Side-chain swaps in a nanobody against IagB

The target is the type III secretion system invasion protein IagB: MRRWLFLLVLLSQSALANCWDRAAHYYHVDPWLLYAIAHVESGMNPYAVGQNSDGTRDVGLMQINSSHFPALKRQGIDEYRLTMEPCTSVMVGASILSDMIKVYGNNWEAVGAYNAGLKPENFPRRMVYARKVWRQYQQIKQRAHERAPG

The starting nanobody, numbered sequentially rather than by an antibody scheme: QVQLVESGGGLAQAGGSLRLSCAASGRISSDIIMAWFRQPPGKEREFVAAGRWSGSTTYYADSVKGRFTISRDNAKNTVYLQMNSLKPEDTAVYYCAAFDTDLRYPEGELTYWGQGTQVTVSS

Folding the sequences together gives this model.
Amino acid sequence: MRRWLFLLVLLSQSALANCWDRAAHYYHVDPWLLYAIAHVESGMNPYAVGQNSDGTRDVGLMQINSSHFPALKRQGIDEYRLTMEPCTSVMVGASILSDMIKVYGNNWEAVGAYNAGLKPENFPRRMVYARKVWRQYQQIKQRAHERAPG
Amino acid sequence: QVQLVESGGGLAQAGGSLRLSCAASGRISSDIIMAWFRQPPGKEREFVAAGRWSGSTTYYADSVKGRFTISRDNAKNTVYLQMNSLKPEDTAVYYCAAFDTDLRYPEGELTYWGQGTQVTVSS
């Protein structure tokens, strides 16, 4: 029983990695970065919902802001799919990160913009968020290294 | 690793000017963002200005926009804060910071800080 449960956990992690890897490959972003963003945004909870002071909300594993919903709906992606299909949330999150990279380059300010957006006055908020993701990124990569077959 | 040394602080009269310098040494990449923060007496550290080491992108806090200018001299690895039209409210310890935004070097620190330099503006 315990050996089968251990194998199921390993297979589940591999399936999750494939979803992240596919989104990262399609949008040319680092898959470890997407993992780190999901940890910071939702704690890996696909049902997370955050409320914002401007009346918008953040939905799902990657905390997709409701300002994106009109465009996503035209692509057949509604709020239900963002919560019930974690890989759809990952794909949309990777798309958003890719857009930030087009603006700032492939660097930590682009990562900060995933949360804090593009307004010049938000530079310090971008870097505060980037540091949260950076800490998760290092922790995730350290844990993956420790679990690697030796 | 980046080391930062501020200079140019001191006493100024209201309406006057000062120029702060931040000399950077160590590993300097094109992805570094140089910034100035300040800590007024009894208050939290607050953002003042930032600029990318490469390119022309600059950011300013609303309280200093139009009065302060960030610039750099890449040959000297130095960033400047030109402070004009100084007010007593500008009195603070000013800190230089470097944000190493390069994704290729994750083992370093994201942010490096200088020791600070005192600016005092009298009325």

All structures and binding effects here are model predictions, so experiments might show something different.

1. The first mutant combines Ala50Val in CDR2 with Leu103Tyr in CDR3. Ala50 rests against target Phe123, and Leu103 against target Asn106, Asn107 and Trp108. The model says the pair greatly weakens the interface, and it finds no reliable binding pose. Both swaps add bulk, so crowding is plausible, but neither can be blamed alone.

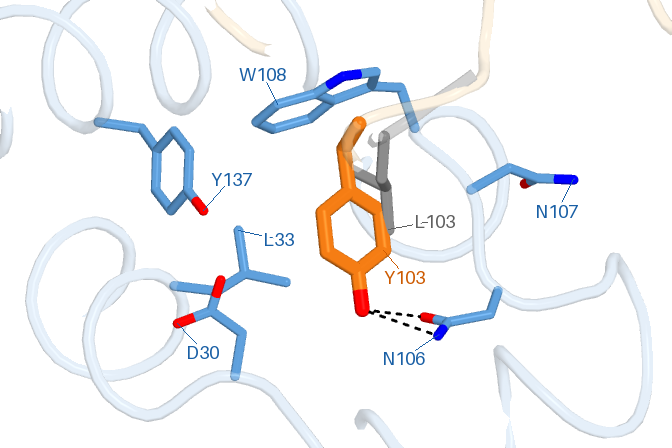
Leu103Tyr near target Asn106, Asn107 and Trp108, with the old side chain gray, the new one orange and target residues blue. In every panel, a dashed line is a polar contact in that particular model; the text counts only contacts that most of the models share.

2. Leu103Ile changes only the CDR3 leucine touching target Asn106, Asn107 and Trp108. Once it is in the sequence, predicted affinity is higher, and this becomes the best design so far. Ile103 keeps the contacts with Asn107 and Trp108 but gives up Asn106. Branching closer to the backbone may suit the loop, though the contacts alone don't explain the gain.

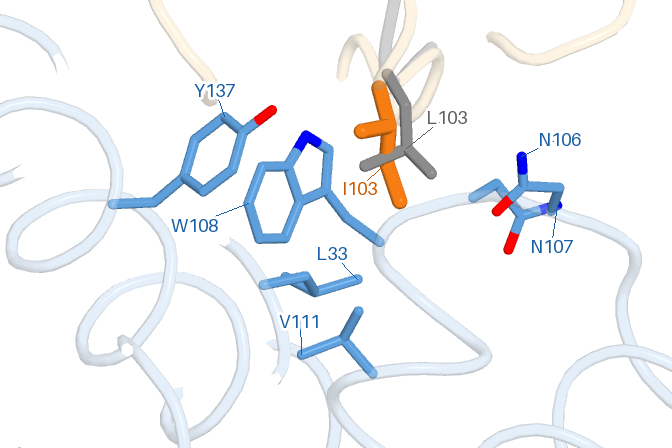
Leu103Ile beside target Asn106, Asn107, Trp108 and Tyr137.

3. Phe99Tyr adds a hydroxyl to the CDR3 ring lying against target Phe123 and Met127. The model output is essentially unaltered binding, so Phe99 stays. Tyrosine touches the same residues, which suggests that the ring does the work and the hydroxyl adds little.

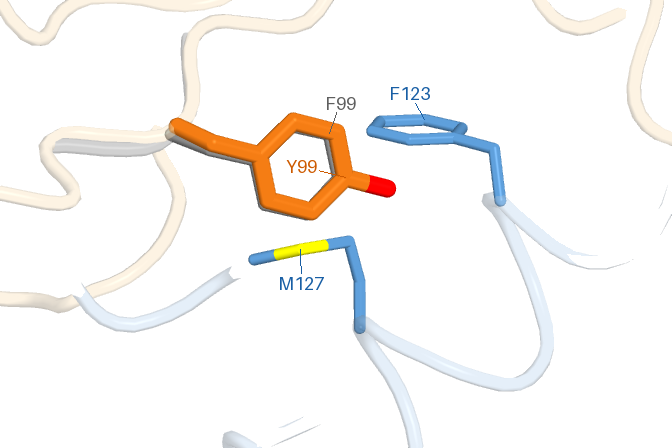
Phe99Tyr with target Phe123 and Met127.

4. Thr101Tyr and Ile103His come together in CDR3. Both old residues contact target Asn107 and Trp108, and Thr101 also makes a backbone-to-backbone hydrogen bond with Trp108. In this mutant, predicted recognition of the target is far poorer, with no dependable pose. Tyrosine may be too large or histidine too polar, but the pair doesn't separate those effects.

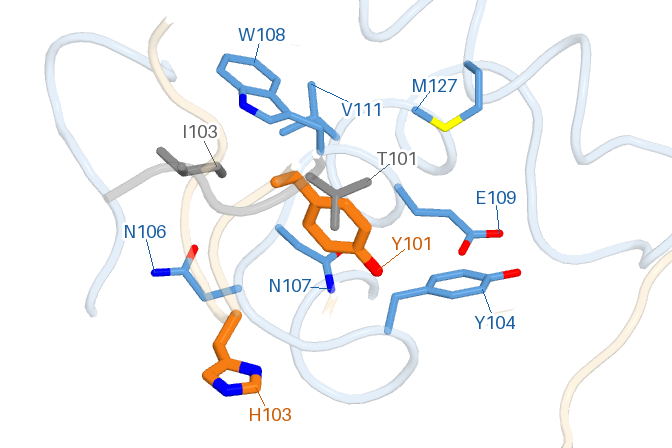
Thr101Tyr and Ile103His laid onto the earlier design's pose, near target Asn107 and Trp108.

5. Arg52Met replaces the CDR2 arginine that forms a salt bridge with target Glu109. The swap seems to diminish predicted affinity sharply, and the model cannot place the binder with confidence. Methionine is long but nonpolar, so it probably leaves the carboxylate short of a hydrogen-bond donor.

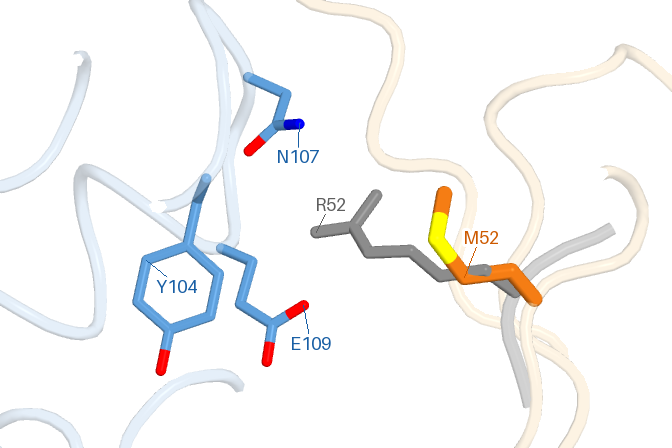
Arg52Met near target Tyr104, Asn107 and Glu109.

6. Ile33Asn alters a CDR1 residue nestled against target Glu109 and Phe123. Swapped into the best design so far, it severely impairs modelled binding, and no trustworthy pose emerges. Asparagine is fairly close in size, so the likely problem is a polar amide where the target's aromatic ring had a hydrocarbon neighbor.

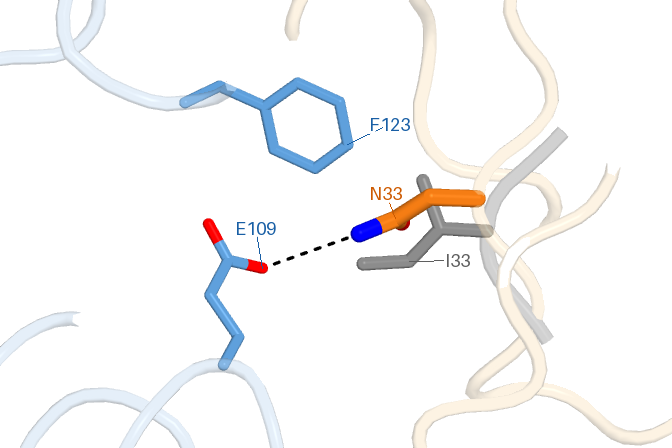
Ile33Asn beside target Glu109 and Phe123.

7. Thr101Glu changes the CDR3 threonine that touches target Asn107 and Trp108 and pairs with the latter's backbone. The model says this weakens the interface drastically, leaving the pose uncertain. Glutamate could in principle make the same backbone bond, but its longer, charged side chain may prevent the close approach needed.

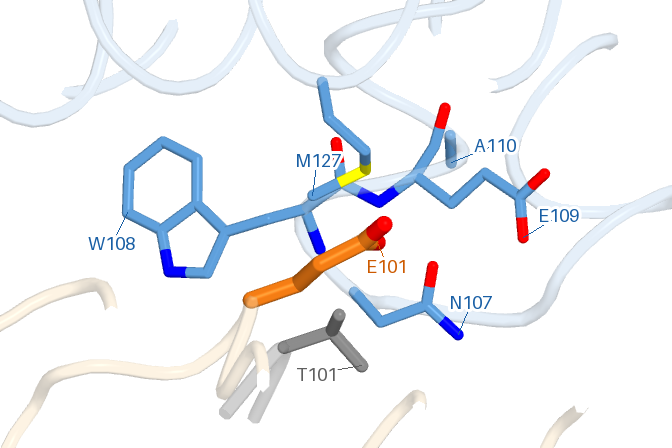
Thr101Glu laid onto the earlier design's pose, near target Asn107, Trp108 and Glu109.

8. Leu110Gly removes the CDR3 side chain that meets target Trp108, Arg131 and Trp134. With glycine in the sequence, expected affinity is far lower, and there is no reliable complex to inspect. The swap probably empties a hydrophobic contact with the tryptophans, and it may loosen the loop too.

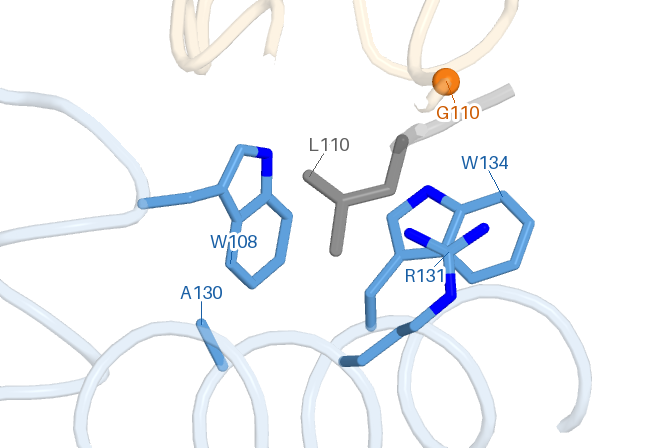
Leu110Gly among target Trp108, Ala130, Arg131 and Trp134.

9. This mutant pairs Tyr59Glu in CDR2 with Asp102Asn in CDR3. Tyr59 hydrogen-bonds to target Glu109 and lies against it, Pro120 and Phe123, while Asp102 only grazes target Trp108. The model output is heavily impaired binding, without a convincing pose. Losing the ring and putting an acid near target Glu109 is the likelier cause, though Asp102Asn may contribute.

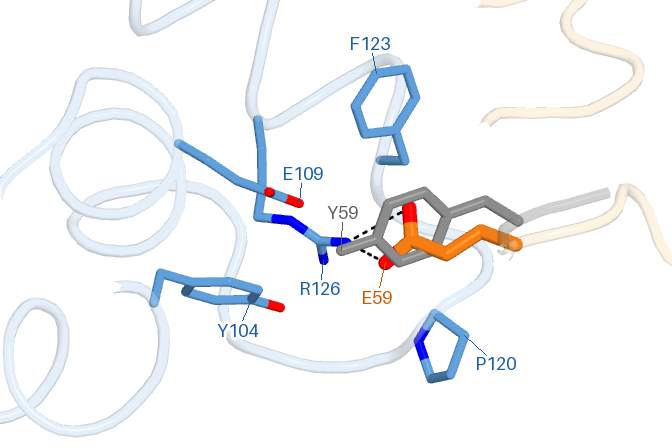
Tyr59Glu near target Glu109, Pro120 and Phe123.

10. Tyr59Ser puts a small hydroxyl side chain in place of the ring spanning target Glu109, Pro120 and Phe123. Predicted recognition is much poorer in this mutant, and the binder's placement is unresolved. Serine is presumably too short either to reach the carboxylate or to cover the nonpolar surface.

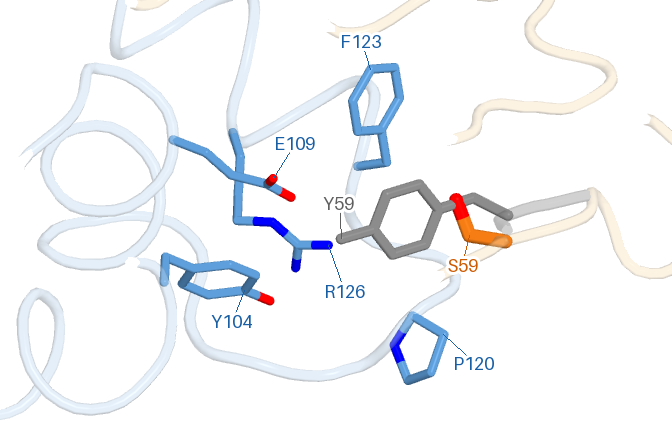
Tyr59Ser with target Glu109, Pro120 and Phe123.

11. Tyr59Lys brings a positive charge to the same site, where tyrosine bonds to target Glu109. It seems to diminish computed affinity greatly, again with no credible pose. A complementary charge is apparently not enough, and all three replacements at 59 point to a need for the aromatic ring.

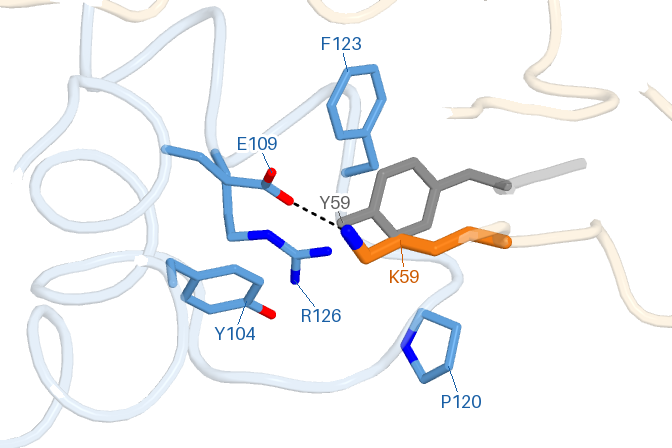
Tyr59Lys near target Glu109, Phe123 and Arg126.

12. Ala50Trp exchanges the CDR2 methyl group touching target Phe123 for a large aromatic side chain. Placed in the best design so far, it badly impairs predicted binding, and the model settles on no clear pose. There is probably little spare room here, which would also fit the first mutant, with its valine at 50.

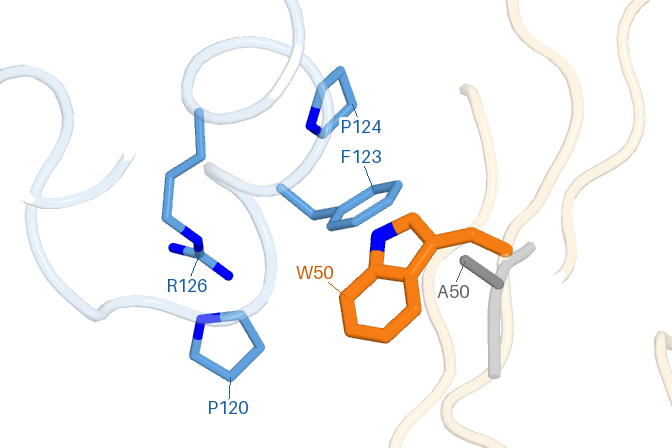
Ala50Trp beside target Pro120, Phe123 and Pro124.

13. Asp100Phe replaces a CDR3 aspartate that only brushes target Trp108. The model says it weakens the interface, so Asp100 stays. Phe100 hardly reaches Trp108 either, and binder Thr101 loses its packing against that tryptophan. The cost therefore looks indirect, perhaps through a shift in the loop.

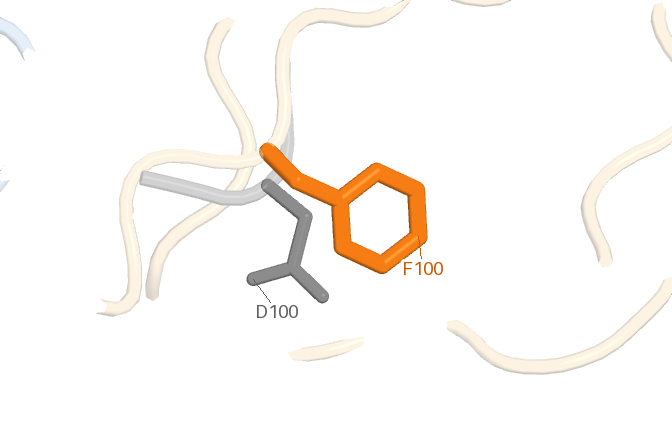
Asp100Phe, with no target residue close enough to be drawn.

14. Thr111Glu changes a CDR3 threonine in marginal contact with target Arg131. Once it is in the sequence, predicted affinity is higher, and it is carried forward alongside Leu103Ile. Glu111 forms a salt bridge with Arg131. Its extra reach and negative charge probably put an underused target side chain to work.

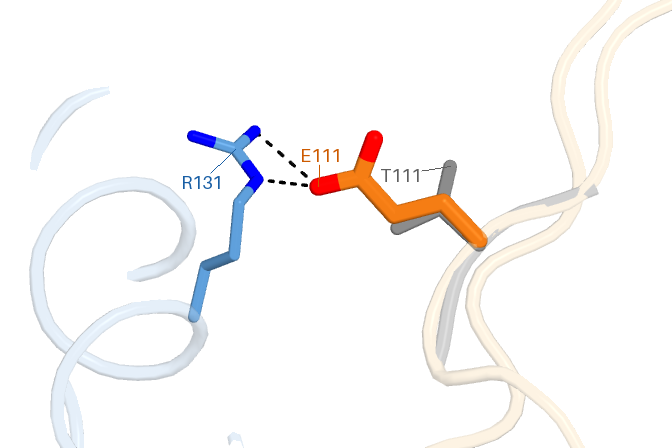
Thr111Glu with target Arg131.

15. Pro106Val and Glu109Thr both fall in the binder's CDR3. Pro106 makes a backbone hydrogen bond to target Gln138, and the binder's own Glu109 just skims target Trp134. The model output is roughly unaltered binding, so neither swap is kept. Val106 loses the hydrogen bond, Thr109 remains peripheral, and binder Ile103 gains contact with target Tyr137. The loss and the gain may cancel.

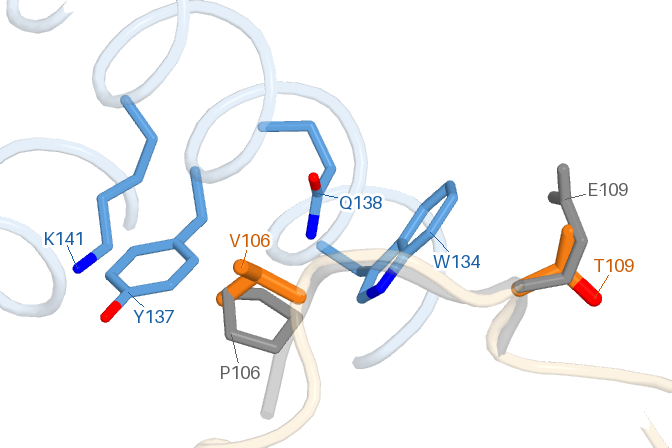
Pro106Val and Glu109Thr near target Trp134, Tyr137 and Gln138.

16. Arg52Tyr and Pro106Ala replace the CDR2 arginine bridged to target Glu109 and the CDR3 proline whose backbone bonds to target Gln138. In this mutant, predicted recognition is better, and both swaps are kept. Tyr52 hydrogen-bonds to target Asn107 and Glu109 and rests against the latter. Ala106 scarcely contacts Gln138, while binder Ile103 again picks up target Tyr137. Tyrosine plausibly supplies the polar partner that methionine could not, but neither swap is tested alone, so the credit belongs to the pair.

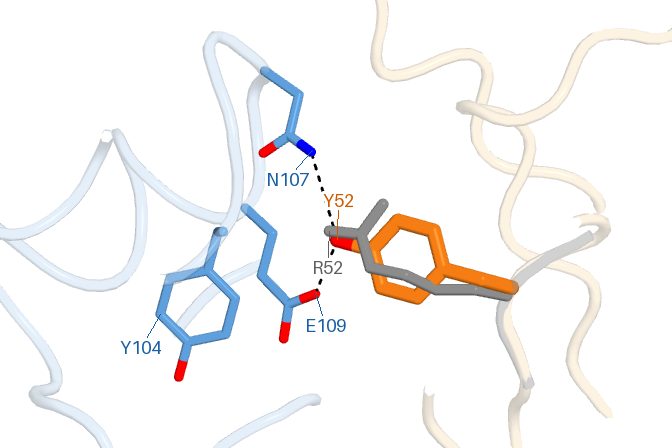
Arg52Tyr near target Tyr104, Asn107 and Glu109.

The best design overall carries Arg52Tyr, Leu103Ile, Pro106Ala and Thr111Glu. It has a confidently modelled interface and is predicted to bind far better than the starting nanobody.

Its sequence is: QVQLVESGGGLAQAGGSLRLSCAASGRISSDIIMAWFRQPPGKEREFVAAGYWSGSTTYYADSVKGRFTISRDNAKNTVYLQMNSLKPEDTAVYYCAAFDTDIRYAEGELEYWGQGTQVTVSS

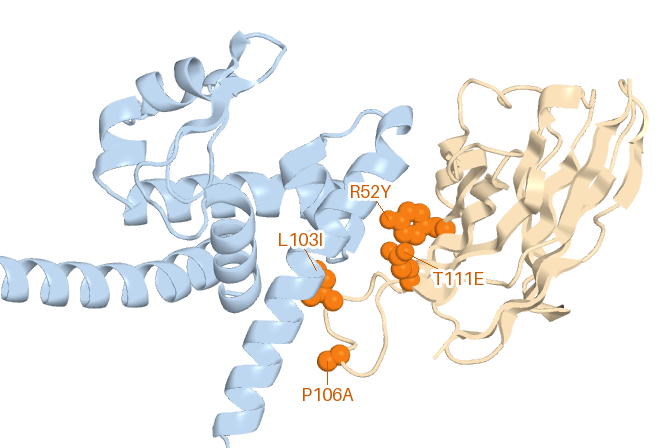
The whole final complex, with the target pale blue, the binder pale orange and the side chains that differ from the start as orange spheres.

For this target, the predictions favor a close nonpolar fit around its Phe123, supplied by binder Ile33, framework Phe47 (never varied), a small Ala50 and an aromatic ring at 99, either Phe or Tyr. Target Glu109 appears to want hydrogen-bond donors. Keep binder Tyr59, which also covers target Pro120 and Phe123, and use Arg or Tyr at 52, with Tyr52 plus Ala106 the preferred combination.

Around target Trp108, the favored binder residues are a compact Thr101 with its backbone hydrogen bond, Ile at 103 and a hydrophobic Leu110 that also reaches target Trp134. Glu at binder position 111 complements target Arg131.

In the binder, the predictions argue against bulk at 50, long or charged side chains at 101, a polar residue at 33, losing the ring at 59 and removing the donor at 52. They also disfavor glycine at 110 and phenylalanine at 100, where even a residue with almost no target contact can disturb a neighbor's packing.